The target is a DUF2147 domain-containing protein from Alphaproteobacteria: MGRVSKGIAFAVLAIGVATPAVAGDPTGNYQRKNGDKVHVWVAEDKLYCRITEGKKKDFEMCHGMSPQGEAWFGKKMKHPGMPGFMTFNGTVTHDAKSIKIKGCAMGKSMCDSEVWTKLD

The starting binder is a nanobody, numbered sequentially along its chain: QVQLVESGGGLVQPGGSLRLSCAASGSILSNYVRGWYRQAPGKQRELVAHIRPLFGTDYADSVKGRFTISRDNAKNTVYLQMNSLKPEDTAVYYCNEEENTGDTSPLTSLPAGGSWGQGTQVTVSS

Modelled complex:
């Protein structure tokens, strides 16, 4: 807080300073392009997500993803459009209105992404 | 920059089968969504099926259980197997390829961009 206390009296005042701003908390409800609804939440610094409405209700796509910079990273993730035996390593990024899931399989020769729009 | 060529259309009796092919050449995208669309006379072009690099396939409700989209990456070709064909399946079938940016349109919309083939006629005689 030395020089910082002069220039950074952040909008983030206080020094019981909250943890530095996490790169946004993606907690919320989202809609997939196909109409499925997905709930996203953070617990114990891990990110989770699950389909809450749709044919694949209760399908868990994010199962304890770890923070990695401004994103979240997970191994052995599953996607409802993939065969049940297949997994991928995935990254979740987000902004105020959306979440993007990106993943690759088969030595990164097969990559895909999907954007979910935040509901309310 | 990508060139898409459809083939496999034709005249078939109700209940019959056809297999459409969409071969890609030129500047082929490494991360693409490829889809089949159709347009009957006097109707809007509509999605039939599309296939994503990793996250799977989707189908219009009207064709689920009868049509199957698949791909052969070695040949840069996407297929549409059409079984149990009905007169209402009569249309020009178009292949489309668009970049998979993760910011795709809703399933019921035509893609905003991408490349289209010239189409292949499928006629199911009643």
């Amino acid at each position: 807080m030395g020089r910082v206390s002069k220039g950074i009296a952040f909008a983030v005042l206080a020094i019981g300073v909250a943890t530095p701003a996490v790169a946004g908390d993606p907690t919320g409800n989202y809609q997939r392009k196909n109409g499925d609804k997905v709930h996203v939440w953070v617990a114990e610094d891990k990110l989770y997500c699950r389909i809450t409405e749709g044919k694949k209700k209760d399908f868990e796509m994010c199962h304890g993803m770890s923070p990695q910079g401004e994103a979240w990273f997970g191994k052995k993730m599953k996607h409802p459009g993939m065969p049940g035996f297949m997994t991928f390593n995935g990254t979740v990024t987000h902004d105020a209105k959306s979440i993007k899931i990106k993943g690759c399989a088969m030595g990164k020769s097969m990559c895909d992404s999907e954007v979910w729009t935040k509901l309310d | 920059q990508v060139q898409l060529v459809e083939s496999g259309g034709g005249l078939v009796q109700p209940g019959g089968s056809l297999r459409l092919s969409c071969a890609a050449s030129g500047s082929i995208l490494s991360n693409y969504v490829r889809g089949w669309y159709r347009q009957a006379p006097g109707k809007q072009r509509e999605l039939v099926a599309h296939i994503r690099p990793l996250f799977g396939t989707d189908y219009a409700d009207s064709v689920k259980g009868r049509f199957t989209i698949s791909r052969d990456n070695a040949k840069n070709t996407v297929y549409l197997q059409m079984n149990s064909l009905k007169p209402e399946d009569t249309a020009v079938y178009y292949c489309n390829e668009e970049e998979n940016t993760g910011d795709t349109s809703p399933l019921t919309s035509l893609p905003a961009g991408g490349s289209w083939g010239q189409g292949t006629q499928v006629t199911v005689s009643s």

The structures and effects we discuss are a model's predictions, plausible but untested by experiment.

We begin with Phe55→Glu in the binder's CDR2. The phenylalanine lies against the target's His79, Met82, Phe88, Asp112, Ser113 and Glu114, and its backbone hydrogen-bonds to Asp112. The swap is predicted to weaken binding sharply, and the model cannot place the binder reliably. Glutamate probably fails to cover the nonpolar groups here, while bringing negative charge near two target acids. The starting design remains the current lead.

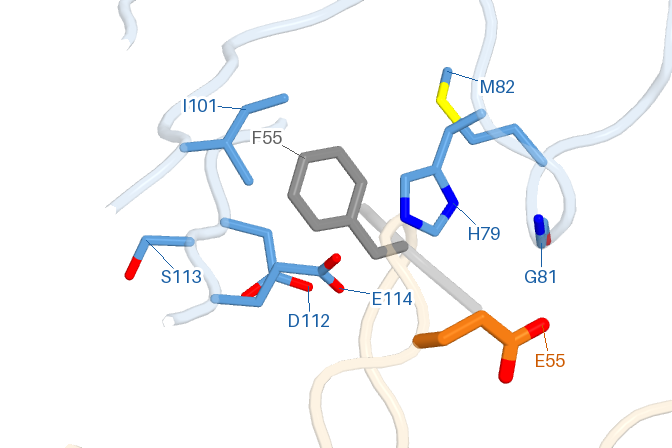
Phe55→Glu among the target's His79, Met82, Asp112 and Glu114, with the old side chain gray, the new one orange and target residues blue. Only one of the repeated predictions is pictured each time, with dashes for its possible hydrogen bonds; some don't hold up in repeat predictions, and the text doesn't count them.

The next candidate is Pro53→Glu + Thr104→Ile. The proline rests against the target's Asp112, and the threonine, in CDR3, hydrogen-bonds to its Lys33. Predicted binding is essentially unchanged, so we keep neither swap. Glu53 makes a backbone hydrogen bond to Asp112, and Ile104 grazes the target's Val115. Elsewhere, the binder's Asp58 gains a hydrogen bond to target Asn34, but its Arg52 loses a salt bridge to Asp112. The gains and losses may simply cancel.

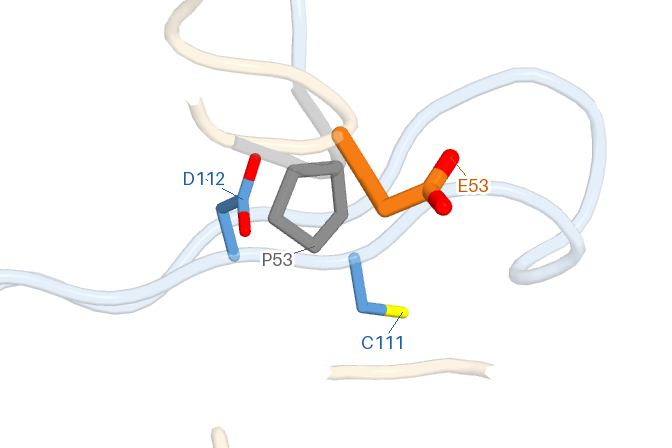
Pro53→Glu beside the target's Cys111 and Asp112.

Now consider Pro53→Ile + Gly56→Pro + Leu110→Asp. Pro53 again starts against the target's Asp112, Gly56 just brushes its Gly81, and Leu110 has no lasting partner. This combination is predicted to weaken binding, with no dependable pose to inspect. Replacing flexible glycine with proline could strain CDR2, though we cannot separate the three swaps.

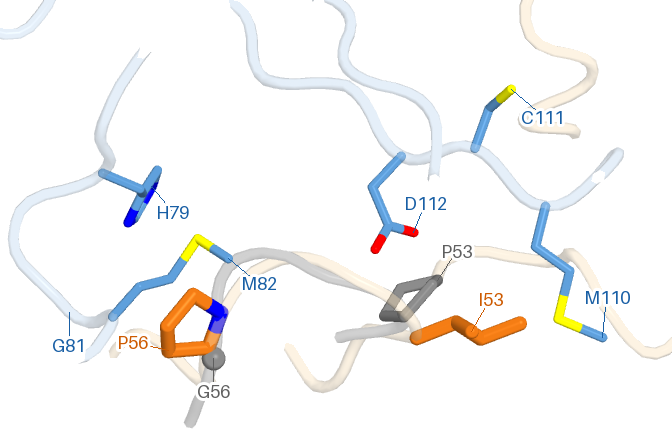
Pro53→Ile + Gly56→Pro near the target's Gly81, Met110 and Asp112.

We turn to Pro53→Ile + Glu98→Val + Ser105→Gly. Besides the proline by target Asp112, this replaces a CDR3 glutamate with no stable contact and a serine whose backbone hydrogen-bonds to target Lys33. The set is predicted to strengthen binding and becomes the current lead. Ile53 meets the target's Met110 and makes a backbone hydrogen bond to Asp112. Val98 stays clear of the target, Gly105 only skims Lys33, and the binder's Pro106 settles against target Asn34. Isoleucine against methionine is a sensible hydrophobic pairing, but the credit belongs to the trio.

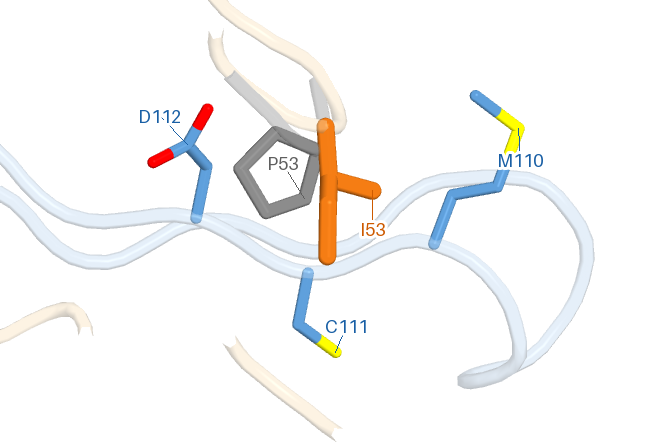
Pro53→Ile with the target's Met110, Cys111 and Asp112.

Next comes Arg52→Asn + Phe55→Asn + Thr108→Leu. In the starting complex, Arg52 pairs with the target's Asp112 and hydrogen-bonds to the backbone of its Ser113. Phe55 covers the patch around target Met82 and Phe88, and Thr108 leans on target Lys33. These swaps are predicted to weaken binding greatly, and no trustworthy pose emerges. Losing both a positive charge and an aromatic ring near Asp112 is a likely cause.

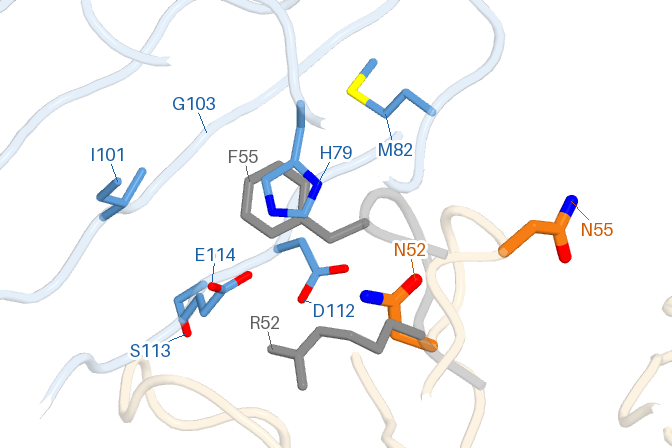
Arg52→Asn + Phe55→Asn, laid onto the earlier design's pose, near the target's His79, Met82, Asp112 and Ser113.

What about Gly102→Arg alone? This CDR3 glycine shares a backbone-to-backbone hydrogen bond with the target's Val115. The swap is predicted to weaken binding. Arg102 finds no steady partner, the neighboring Thr101 loses its backbone bond to target Lys100, and Pro106 leaves target Asn34. Val115 lies in a strand, and a residue without a side chain may be what lets the loop approach it.

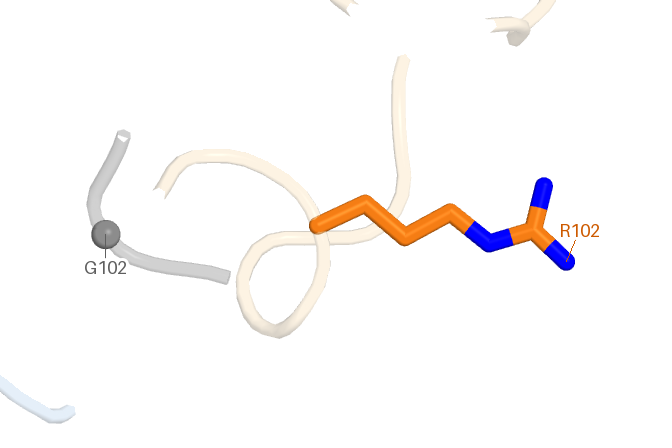
Gly102→Arg, with the old binder laid onto the new pose and no target residue close enough to draw.

With Gly102→Leu + Thr108→Gln, we replace that same glycine at target Val115, along with the threonine against target Lys33. Here too, the change is predicted to weaken binding. Neither new residue holds on to the target. Thr101 again loses its bond to target Lys100, and the binder's Leu107 parts from Lys33. Since charged and nonpolar replacements both break the Val115 bond, bulk or backbone shape probably matters more than charge.

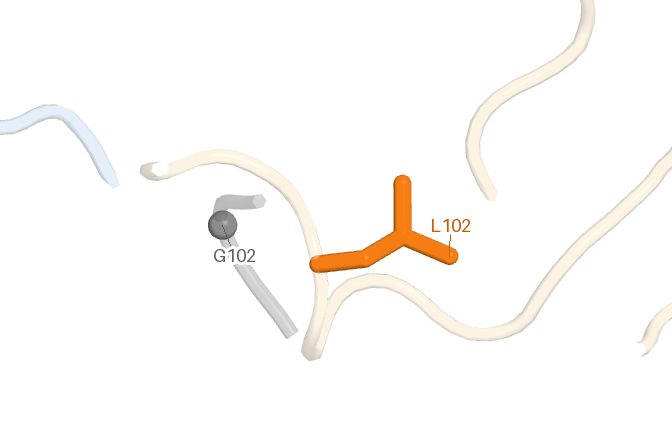
Gly102→Leu, with the old binder laid onto the new pose and no target residue within drawing range.

Our next candidate is Phe55→Trp + Asp103→Glu. The phenylalanine occupies the patch by the target's His79, Met82 and Phe88, while the aspartate only lightly meets its Lys33 and Val115. The pair is predicted to strengthen binding, and we carry both forward. Trp55 keeps the old contacts and extends to the target's Ile101, Lys102 and Gly103. Glu103 forms a salt bridge with Lys33 and rests against Val115. In CDR1, Ser30 gains a backbone-to-backbone bond with target Cys111, and Asn31 contacts Cys111 and Asp112, although Arg52 loses its bond to target Ser113 and Pro106 leaves Asn34. A broader ring and a longer acid both seem to reach further, and either could drive the gain.

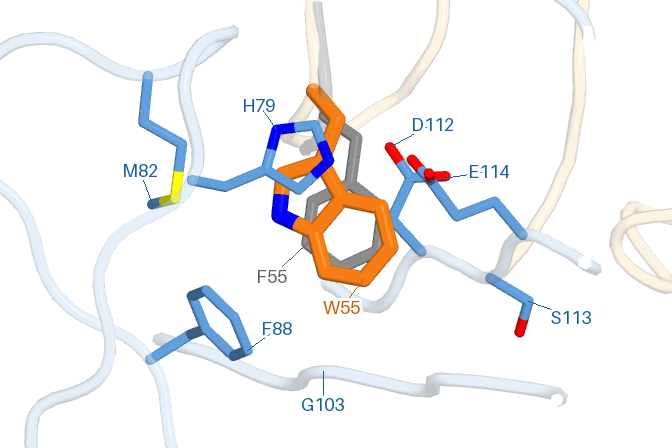
Phe55→Trp among the target's His79, Met82, Phe88, Gly103 and Asp112.

Now take Leu29→Ser, at a CDR1 position with no consistent target contact. This swap is predicted to strengthen binding, and it joins the current lead. The serine makes no steady contact either, though the binder's Pro106 returns to target Asn34. The contacts do not really explain the result, which may reflect how CDR1 is shaped.

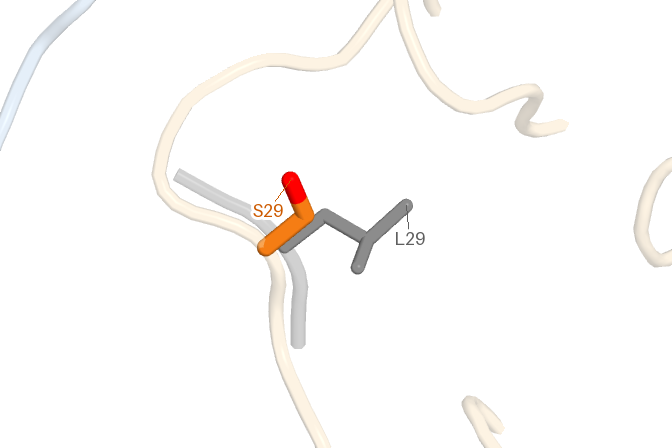
Leu29→Ser, with no target residue near enough to show.

We move to Val98→Gly + Gly102→Asp + Glu103→Asp. The valine is off the interface, the glycine bonds to the backbone of target Val115, and the glutamate pairs with target Lys33. Together they are predicted to weaken binding substantially. The pose shifts: Asp102 makes a backbone hydrogen bond to the target's Lys102, which Asp103 just grazes, and Gly98 has no steady partner. Arg52 gains a salt bridge to target Glu114, but Ser30 and Asn31 lose Cys111. Altering CDR3 appears to disturb CDR1's hold as well.

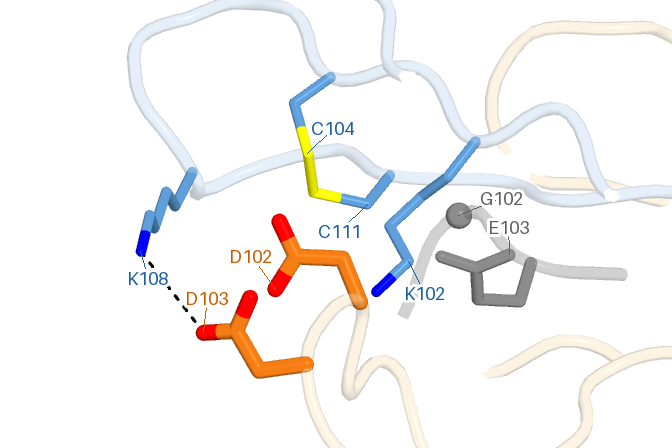
Gly102→Asp + Glu103→Asp, with the old binder laid onto the new pose, near the target's Lys102, Cys104, Lys108 and Cys111.

Then we have Glu99→Pro + Glu103→Asp. Glu99 has no regular target partner, while Glu103 touches the target's Lys33 and Val115. The pair is predicted to weaken binding by a wide margin. Asp103 keeps the salt bridge but loses Val115, and Pro99 makes no lasting contact. Ser30 loses its bond to target Cys111, and Arg52, while pairing with target Glu114, comes near the like-charged target Arg32. Proline may distort CDR3, or the shorter acid may tug the binder out of position. Preserving the salt bridge is evidently not enough.

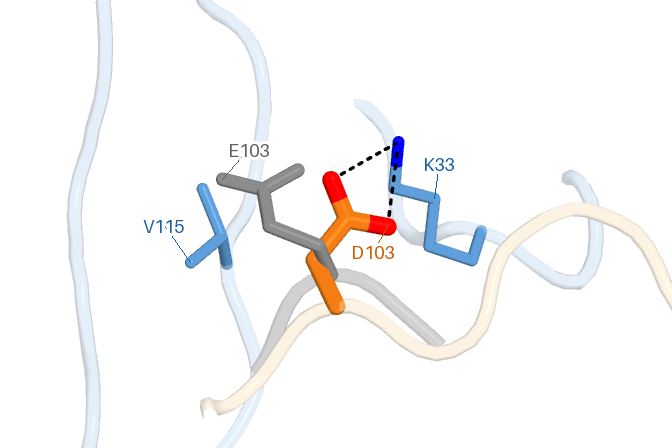
Glu103→Asp beside the target's Lys33 and Val115.

Back in CDR2, Ile53→Phe replaces the side chain lying against the target's Met110. On its own, it is predicted to weaken binding. Phe53 still meets Met110, so the contacts offer no clear explanation. Perhaps a flat ring fits this spot less well than a compact, branched chain.

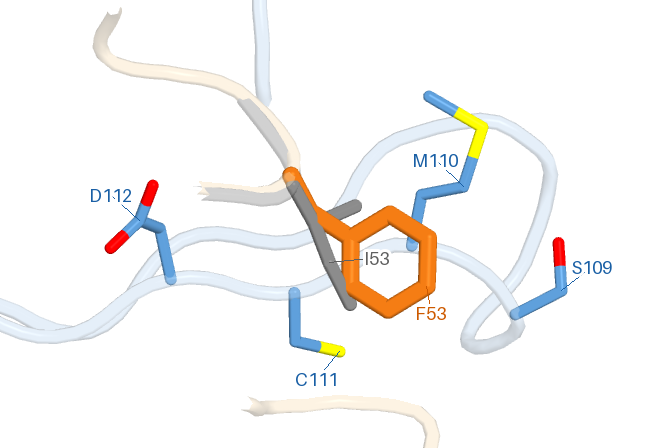
Ile53→Phe near the target's Ser109, Met110, Cys111 and Asp112.

Consider Ser30→Arg + Arg52→Ile. The serine touches the target's Ser109 and bonds to the backbone of its Cys111, and the arginine lies along its Asp112. This candidate is predicted to weaken binding severely, leaving the pose uncertain. Isoleucine is plausibly a poor neighbor for the aspartate, but the added bulk at position 30 could also contribute.

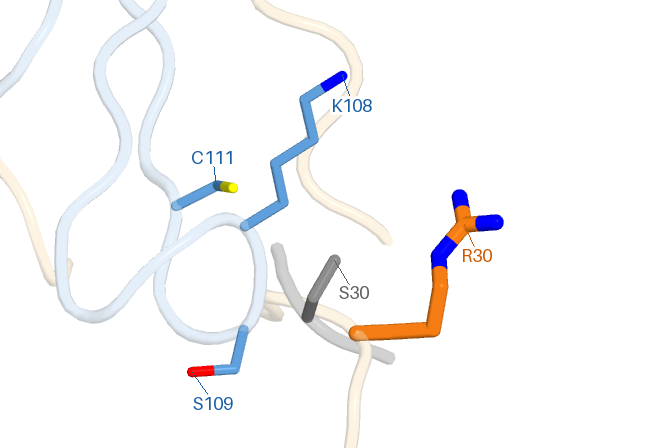
Ser30→Arg, laid onto the earlier design's pose, by the target's Lys108, Ser109 and Cys111.

Ser30→Leu + Gly102→Ser changes two residues that bond backbone to backbone with the target, at Cys111 and Val115 respectively. The swaps are predicted to weaken binding drastically, and the model settles on no reliable arrangement. Both attachment points may be disturbed, so we cannot tell whether serine alone would be tolerated at 102.

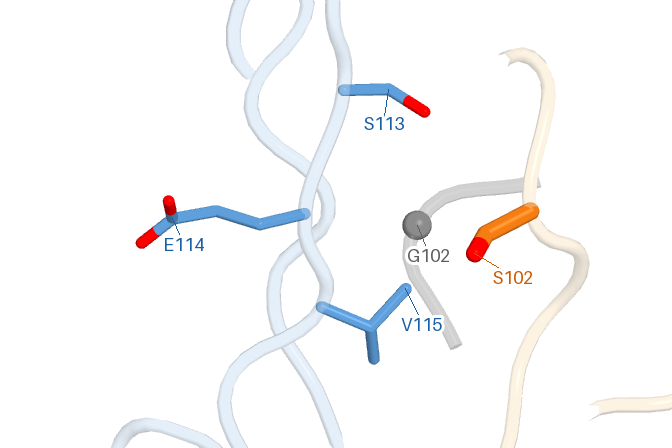
Gly102→Ser near the target's Ser113, Glu114 and Val115.

Now Ser30→Arg + Asn31→Ser + Ile53→Met. Ser30 sits by the target's Ser109 and Cys111, Asn31 touches its Cys111 and Asp112 and hydrogen-bonds to Ser113, and Ile53 meets its Met110. The trio is predicted to weaken binding. Arg30 keeps the serine's contacts and adds a hydrogen bond to the backbone of target Lys108. Met53 touches Met110 and Cys111 and makes a backbone bond to Asp112. Ser31, however, retains only Cys111, and that loss may outweigh the additions.

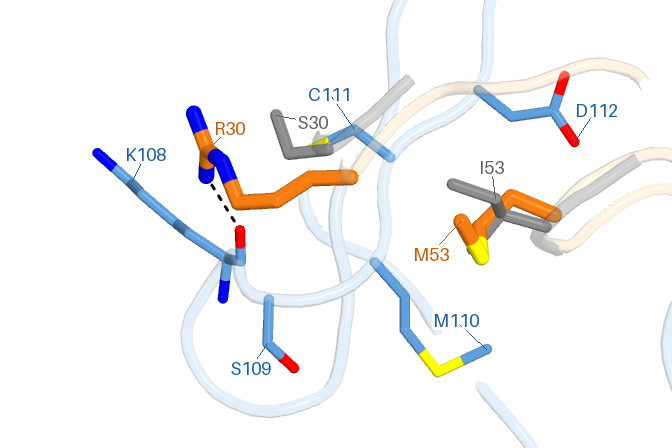
Ser30→Arg + Ile53→Met along the target's Lys108, Ser109, Met110, Cys111 and Asp112.

The best design is therefore the current lead, carrying Leu29→Ser + Pro53→Ile + Phe55→Trp + Glu98→Val + Asp103→Glu + Ser105→Gly. It is predicted to bind far more strongly than the start, with a confidently modelled interface.

Its sequence is: QVQLVESGGGLVQPGGSLRLSCAASGSISSNYVRGWYRQAPGKQRELVAHIRILWGTDYADSVKGRFTISRDNAKNTVYLQMNSLKPEDTAVYYCNEVENTGETGPLTSLPAGGSWGQGTQVTVSS

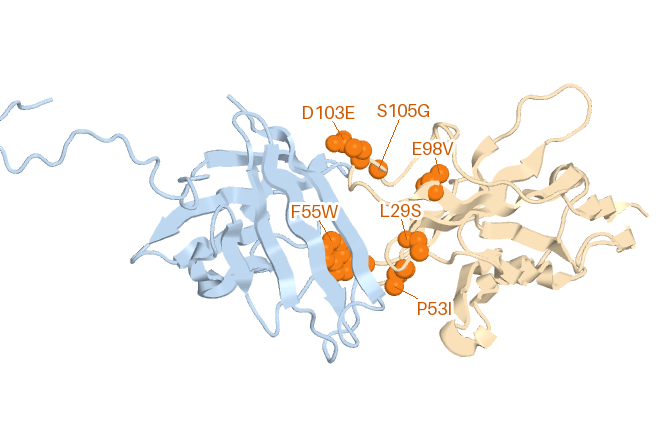
The final complex, with the target pale blue, the binder pale orange and side chains that differ from the start as orange spheres.

So what does this target want? The predictions favor a binder that gathers all three CDRs around the target's strand from Met110 to Val115. CDR2 offers a large aromatic at 55, tryptophan in the best design, for the patch around the target's His79, Met82 and Phe88. It also places isoleucine at 53 against Met110, and arginine at 52 beside Asp112. Leu54 and Asn100, never varied, also engage that aspartate. CDR1 supplies a small serine at 30 against the Cys111 backbone and asparagine at 31 for Ser113, with serine preferred to leucine at 29. CDR3 offers glycine at 102 for the Val115 backbone, and glutamate at 103 to reach both Lys33 and Val115.

The predictions argue most directly against an acid at 55, phenylalanine at 53 and a bulky residue at 102. On the less certain evidence of combined swaps, they also discourage replacing Ser30, Asn31 or Arg52, shortening Glu103, and putting proline at 56 or 99.